Biochemist: The target is a contact-dependent growth inhibition system immunity protein from Morganella psychrotolerans.

Target: MINLNSADNKEFKVAVDFNGDYYYFVTLFDYGLWLPDYTLDPIILTKDAEAIDLGASLKKAFFRSETTDTKSSYIFDHQENKINYEKNTKKIMALGGYKNKKAFFKNMKHCGVRQVNDLITIRPSNHVKLEAWSGECISETDCVTIPASASDEELGHAIIEGFSRCRGRQF

Starting binder: MSEKEISKEELIQYVKDILDDDDFYLNSEQLDFLIELYKILKKEIETGIEVDYSEFIKLFFKFFGN

Structural biologist: All structures and outcomes here are computed predictions, untested by experiment.

Biochemist: Would you expect Leu19Arg + Glu29Asp to loosen the binder's hold?

Structural biologist: Yes, the predicted hold loosens greatly. Originally, Leu19 in helix 1 makes a backbone hydrogen bond to target Lys129, and Glu29 in helix 2 forms a salt bridge with target Lys13. The mutant has no reliable pose, so its contacts are unknown.

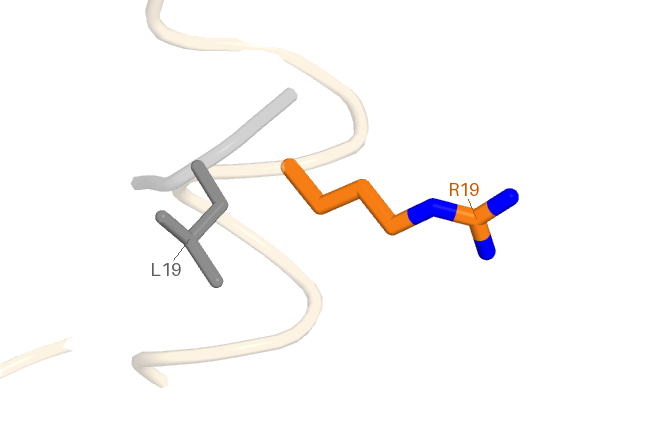
Leu19Arg on the earlier pose, with the old side chain gray and the new orange; target residues, blue elsewhere, are too distant to draw. The close-ups each come from a single predicted structure, whose polar contacts are dashed; the text follows the consensus of the predictions, so the two can differ.

Biochemist: Should Asp21Asn + Asp23Asn be avoided?

Structural biologist: Yes, predicted binding drops sharply, with no dependable pose. These loop aspartates lie near target Lys129 and Lys82, respectively, so losing their charges may weaken attraction.

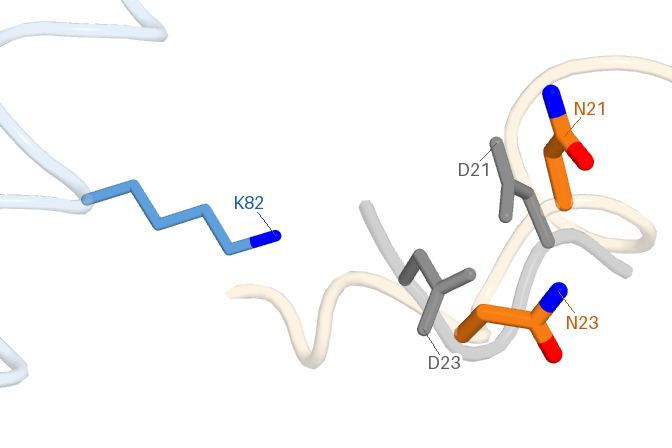
Asp21Asn + Asp23Asn on the earlier pose, with target Lys82.

Biochemist: Can I order Glu29Asp + Lys58Pro without worrying about losing binding?

Structural biologist: Yes, predicted binding improves greatly, making this the reference. Asp29 keeps glutamate's salt bridge to target Lys13 and packing against target Trp34. Position 58, in helix 3, makes no steady contact either way, so the contacts leave the gain unexplained.

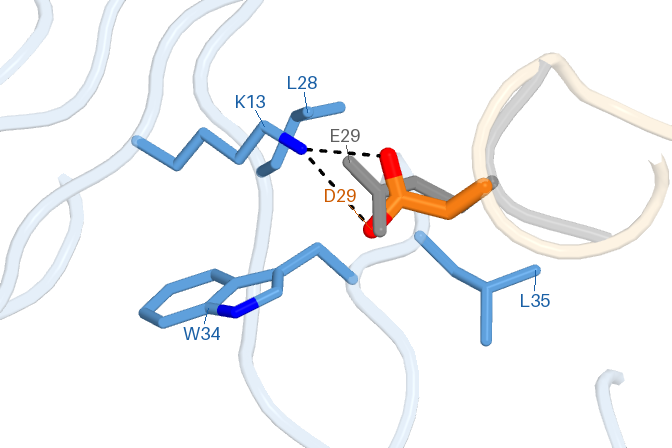
Glu29Asp with target Lys13 and Trp34.

Biochemist: True or false: Leu59Phe + Lys62Arg would boost affinity.

Structural biologist: False; predicted affinity falls steeply. In helix 3, position 59 still rests against target Gly32, while 62 still hydrogen-bonds to target Tyr31's backbone and packs against target Phe76. The larger side chains may fit less comfortably, but the contacts don't show why.

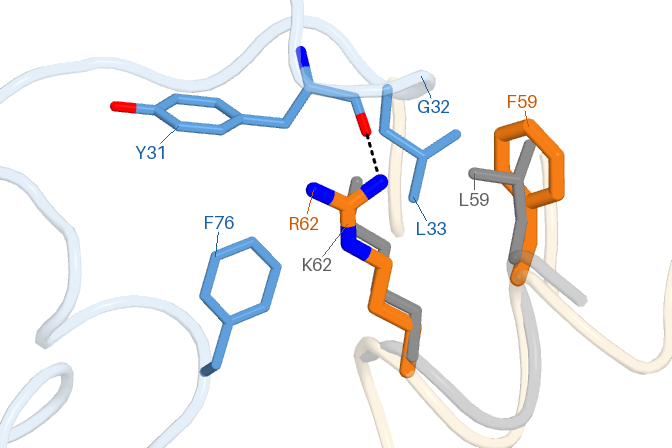
Leu59Phe + Lys62Arg with target Tyr31, Gly32 and Phe76.

Biochemist: Is Lys8Pro + Phe24Val + Glu55Lys + Ile57Ser likely to be harmful?

Structural biologist: Yes, very harmful by prediction, leaving the pose uncertain. Of these, only loop residue Phe24 steadily touches the target, at His78. Valine offers less surface, while proline in helix 1 or polar serine in helix 3 could unsettle the fold.

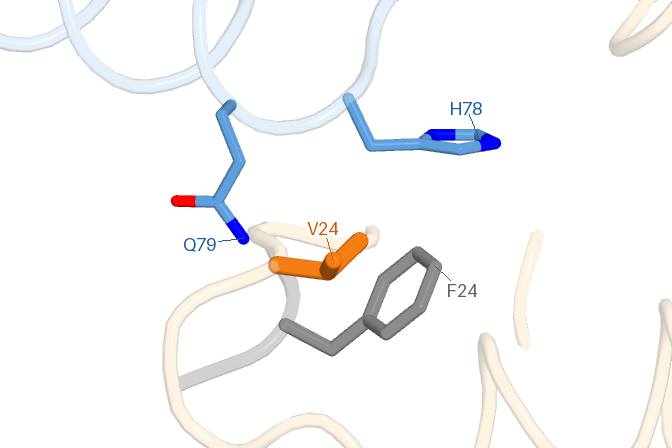
Phe24Val with target His78 and Gln79.

Biochemist: Would Ser28Val + Leu31Gln loosen the hold?

Structural biologist: No, the modelled hold is about unchanged, and the reference stays. In helix 2, Val28 packs against target His110 and Trp133 but loses serine's hydrogen bond to the latter's backbone. Gln31 bonds to that backbone instead, giving up leucine's packing against target Ser134. The changes may offset each other, though binder Leu19 also loses its hydrogen bond.

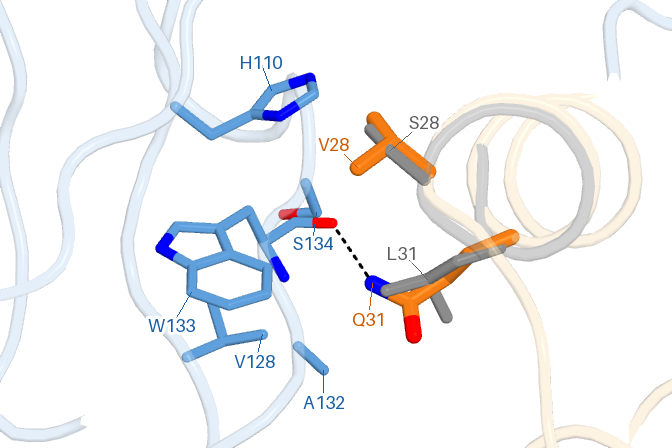
Ser28Val + Leu31Gln with target His110, Trp133 and Ser134.

Biochemist: Should I avoid Asp29Glu + Glu55Lys?

Structural biologist: Yes, computed binding drops. Glu29 keeps the contacts with target Lys13 and Trp34, and position 55, in helix 3, still has no steady partner. The shorter acid may suit 29 better, but the charge reversal at 55 could equally be responsible.

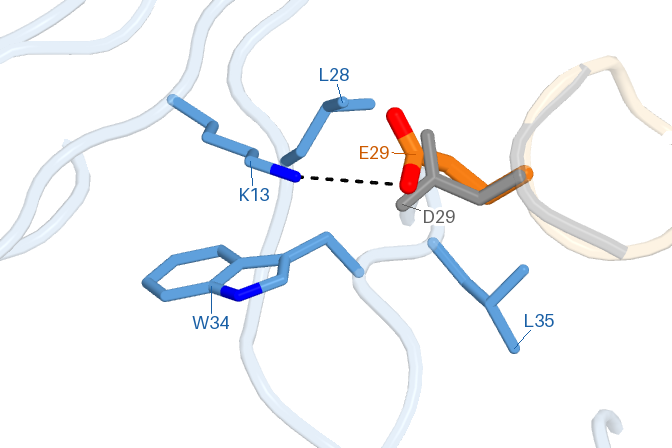
Asp29Glu with target Lys13 and Trp34.

Biochemist: Can I safely order Asp22Pro + Phe33Val + Lys39Arg + Lys62Met?

Structural biologist: No, binding is expected to plummet, and no pose is trustworthy. Proline cannot form loop residue Asp22's salt bridge to target Lys129, valine shrinks the side chain meeting target Leu33, and methionine lacks Lys62's hydrogen-bonding amine. Any could matter; Lys39 only grazes target Glu136.

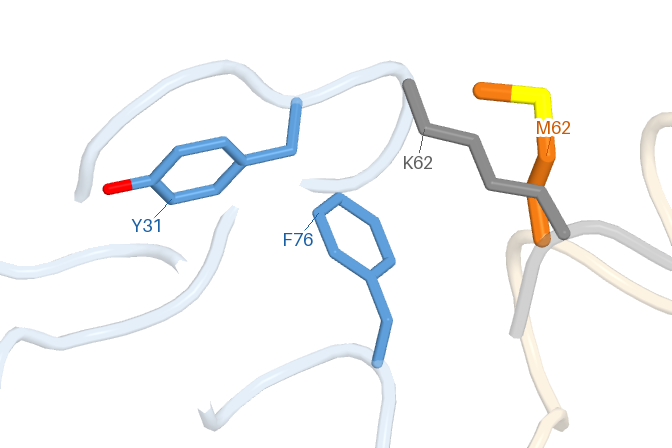
Lys62Met on the earlier pose, with target Tyr31 and Phe76.

Biochemist: True or false: Asn27Tyr + Glu55Tyr would raise affinity.

Structural biologist: True, predicted affinity rises, and this becomes the reference. Loop residue 27 trades a hydrogen bond to target Trp34's backbone for packing against target Leu28, Leu35 and Pro36. A ring plausibly suits that nonpolar patch, though Tyr55 may contribute without steady contact.

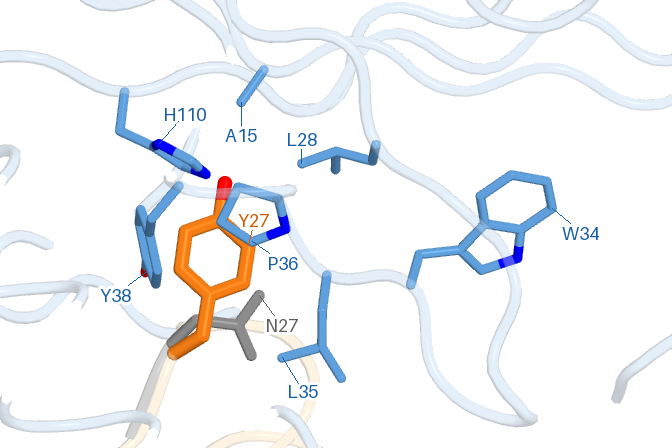
Asn27Tyr with target Leu28, Trp34, Leu35 and Pro36.

Biochemist: Is Leu19Gln + Asp22Asn + Phe24Ser + Lys62Thr likely to hurt?

Structural biologist: Yes, the model predicts severe harm and cannot place the binder reliably. The mutant removes the charge pairing with target Lys129, the ring against target His78 and the long side chain reaching target Tyr31, so blame may be shared.

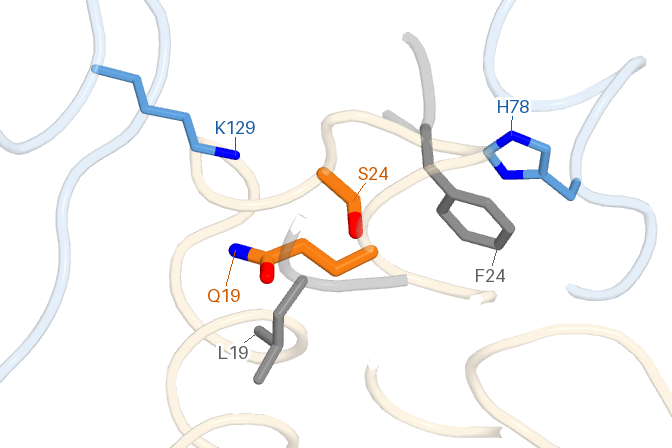
Leu19Gln + Phe24Ser on the earlier pose, with target His78 and Lys129.

Biochemist: Would you expect Leu31Glu + Leu59Ser to weaken the hold?

Structural biologist: Yes, drastically in the prediction, with no settled pose. The leucines pack against target Ser134 and Gly32, respectively. Uncharged glutamine was tolerated at 31 in an earlier mutant, so I suspect glutamate's charge or serine's lost bulk.

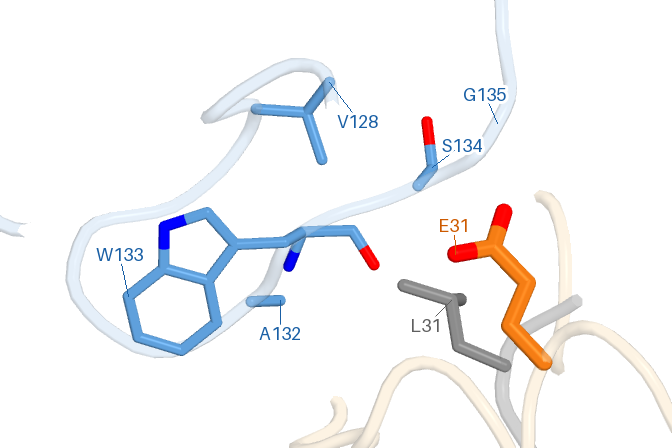
Leu31Glu with target Trp133, Ser134 and Gly135.

Biochemist: Should Leu19Phe + Ile35Val be avoided?

Structural biologist: Yes, modelled binding falls far, leaving no credible pose. Valine shortens the helix 2 side chain lying against target Glu136. Leu19's hydrogen bond uses the backbone, so phenylalanine might act indirectly, through the binder's own packing.

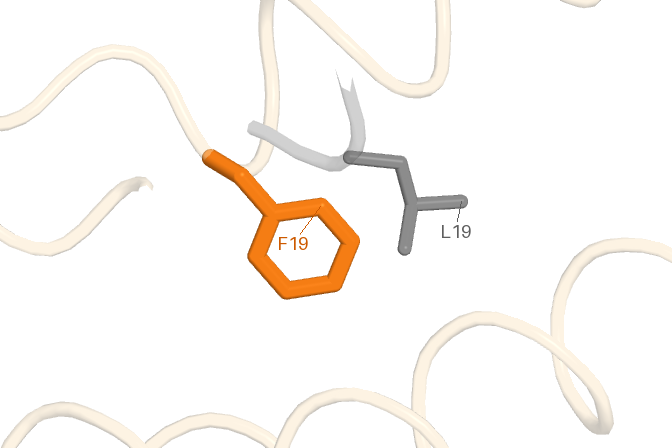
Leu19Phe on the earlier pose, with no target residue close enough to draw.

Biochemist: Can I order Leu19His + Lys62Ile without risking binding?

Structural biologist: No, expect much weaker binding and an unresolved pose. Isoleucine cannot supply lysine's hydrogen bond to target Tyr31, and histidine, like the other replacements at 19, may disturb helix 1's packing.

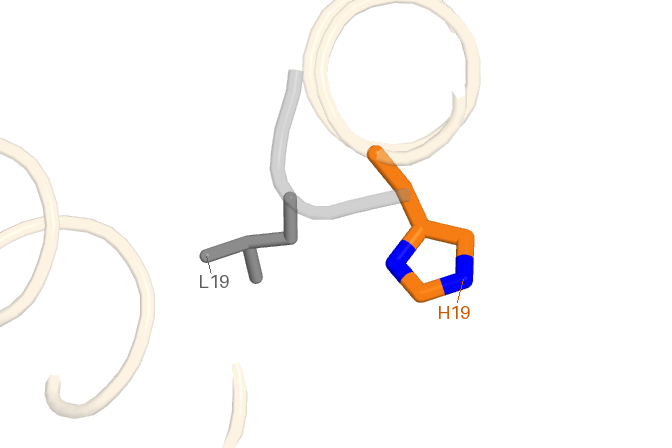
Leu19His on the earlier pose, with no target residue close enough to draw.

Biochemist: True or false: Asp29Ala + Phe33Met + Tyr55Gln + Lys62Arg would boost affinity.

Structural biologist: False; computed affinity drops heavily, and the pose is doubtful. Alanine cannot pair with target Lys13, methionine removes the ring against target Leu33, and Arg62 recurs from another weakened mutant. Their effects can't be separated.

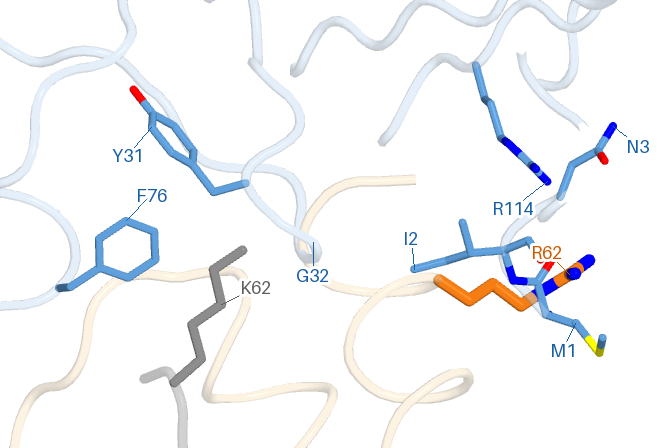
Lys62Arg on the earlier pose, with target Tyr31, Gly32 and Phe76.

Biochemist: Is Phe24Tyr + Phe63Met likely to be harmful?

Structural biologist: Yes, a large loss is predicted, without a convincing pose. Phe63, in helix 3, nestles among target Tyr31, Leu33, Leu35 and Phe76, a hydrophobic cluster that flexible methionine may fill poorly. The added hydroxyl at 24, near target His78, could also interfere.

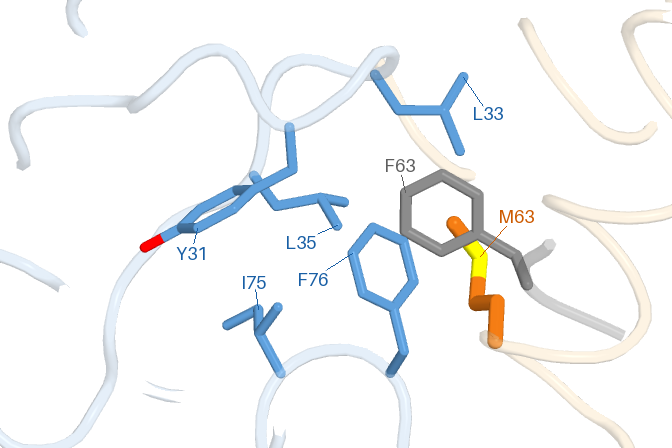
Phe63Met with target Tyr31, Leu33, Leu35 and Phe76.

Biochemist: Would Tyr27Ile + Leu31Ala loosen the hold?

Structural biologist: Yes, the predicted hold is far looser, with no reliable placement. Both side chains shrink, probably sacrificing packing against target Leu28, Leu35 and Pro36 at position 27, and target Ser134 at 31.

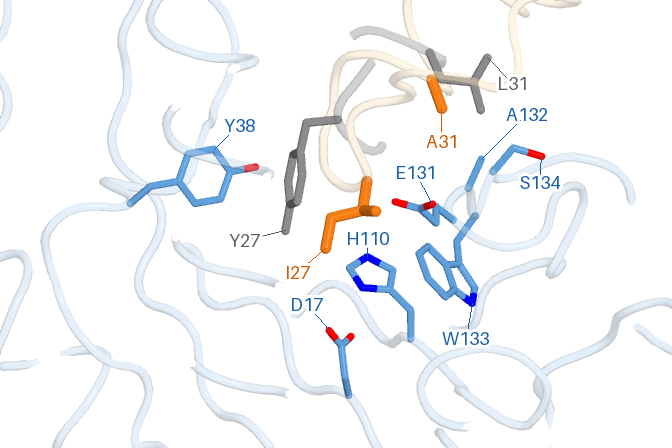
Tyr27Ile + Leu31Ala with target Tyr38, His110, Trp133 and Ser134.

Biochemist: Should I avoid Phe24His + Asp32Glu + Leu59Arg + Asn66Glu?

Structural biologist: Yes, predicted binding drops greatly. His24 still meets target His78, and Glu32 keeps a hydrogen bond to target Gly135's backbone but stops packing against target Ser134. Arg59 swaps packing for a hydrogen bond to target Gly32's backbone. Terminal residue 66 loses its faint touch on target Phe76, and binder Ile35 leaves target Glu136. Lost packing may outweigh the new bond.

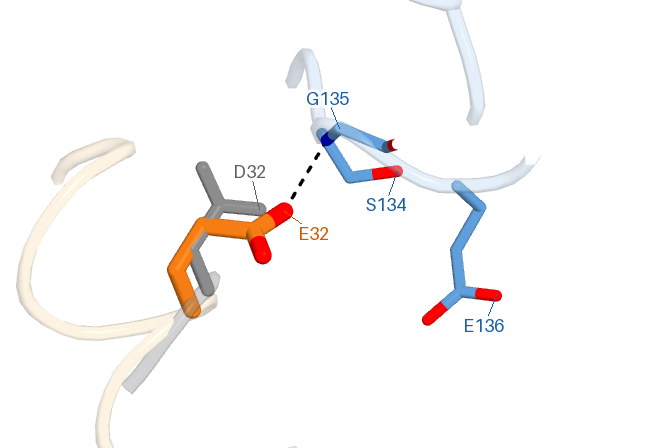
Asp32Glu with target Ser134, Gly135 and Glu136.

Biochemist: Can I order Lys62Pro + Phe63Pro without losing binding?

Structural biologist: No, binding is expected to collapse, with no dependable pose. Consecutive prolines probably break the end of helix 3, besides removing two side chains that meet target Tyr31 and Phe76.

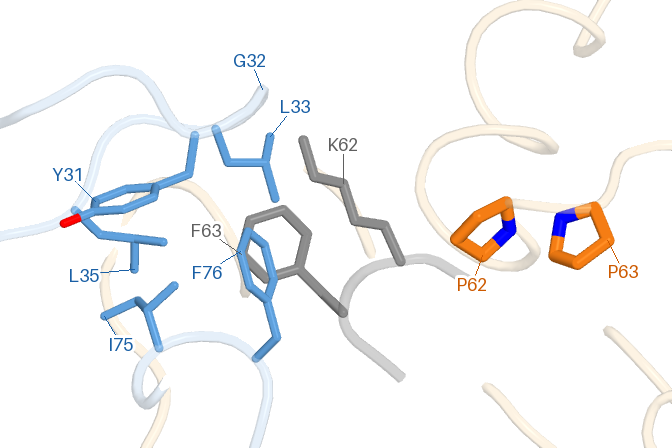
Lys62Pro + Phe63Pro on the earlier pose, with target Tyr31, Leu33 and Phe76.

Biochemist: True or false: Phe24Ile + Tyr25Arg + Ser28Asp + Leu31Gln would raise affinity.

Structural biologist: True, predicted affinity goes up, giving a new reference with a shifted pose. Ile24 keeps target His78 and adds target Asn81, Lys82 and Tyr85. Arg25 gives up tyrosine's hydrogen bond to target Tyr38, but forms a salt bridge with target Asp17, hydrogen-bonds to target His110 and packs against target Tyr85 and Trp133. Asp28 keeps serine's bond to target His110 and adds a salt bridge to target Arg123. Gln31 trades packing for hydrogen bonds to the target backbone at Trp133 and Gly135.

Binder Asp20 and Asp21 also take over contact with target Lys129 and Lys82 from binder Leu19 and Asp23. Better charge matching plausibly helps, but no substitution earns sole credit.

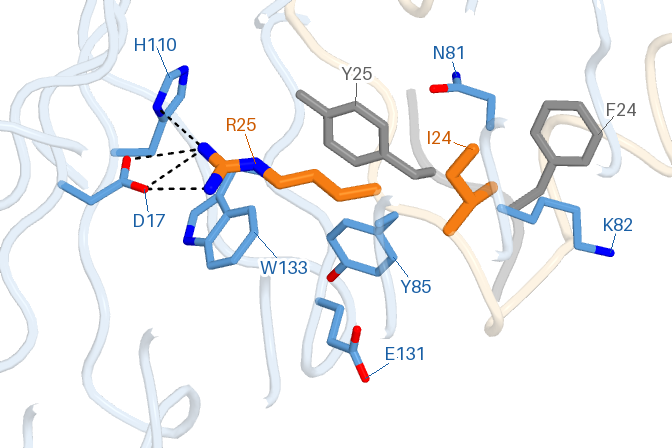
Phe24Ile + Tyr25Arg, with the old binder laid onto the new pose, beside target Asp17, Tyr85, His110 and Trp133.

Biochemist: Which design is best overall?

Structural biologist: That last mutant, predicted to bind far better than the start. It carries Phe24Ile + Tyr25Arg + Asn27Tyr + Ser28Asp + Glu29Asp + Leu31Gln + Glu55Tyr + Lys58Pro.

Final binder: MSEKEISKEELIQYVKDILDDDDIRLYDDQQDFLIELYKILKKEIETGIEVDYSYFIPLFFKFFGN

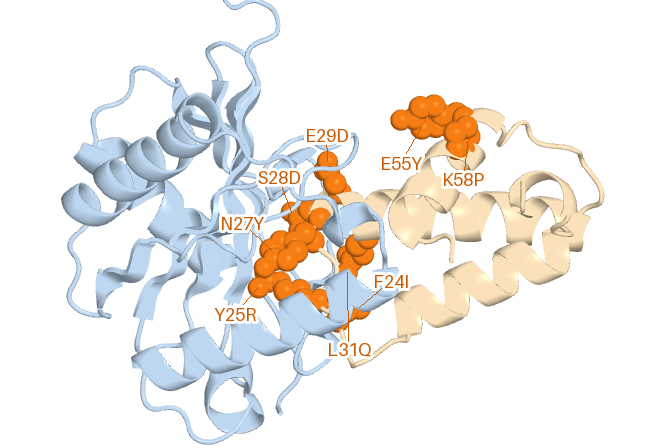
The final complex, with the target pale blue, the binder pale orange and side chains differing from the start as orange spheres.

Biochemist: What does this target want from a binder?

Structural biologist: The predictions favor matched charges along the loop and helix 2: acids at binder positions 21, 22 and 29 for target Lys82, Lys129 and Lys13, acids at 28 and 32 for target Arg123, Arg25 for target Asp17, and Lys39 for target Glu136. Binder Gln31 supplies hydrogen bonds to the target backbone.

They also favor hydrophobic packing: binder Ile24 against target His78 and Tyr85, binder Tyr27 against target Leu28 and Pro36, and binder Phe33 and Phe63 against target Leu33, with Phe63 also reaching target Tyr31 and Phe76.

They argue against replacing binder Leu19, Leu59 or Lys62, neutralizing the interface acids, shrinking the rings at 27, 33 and 63, or putting prolines at 62 and 63. Every mutant combines substitutions, so each individual preference remains an inference.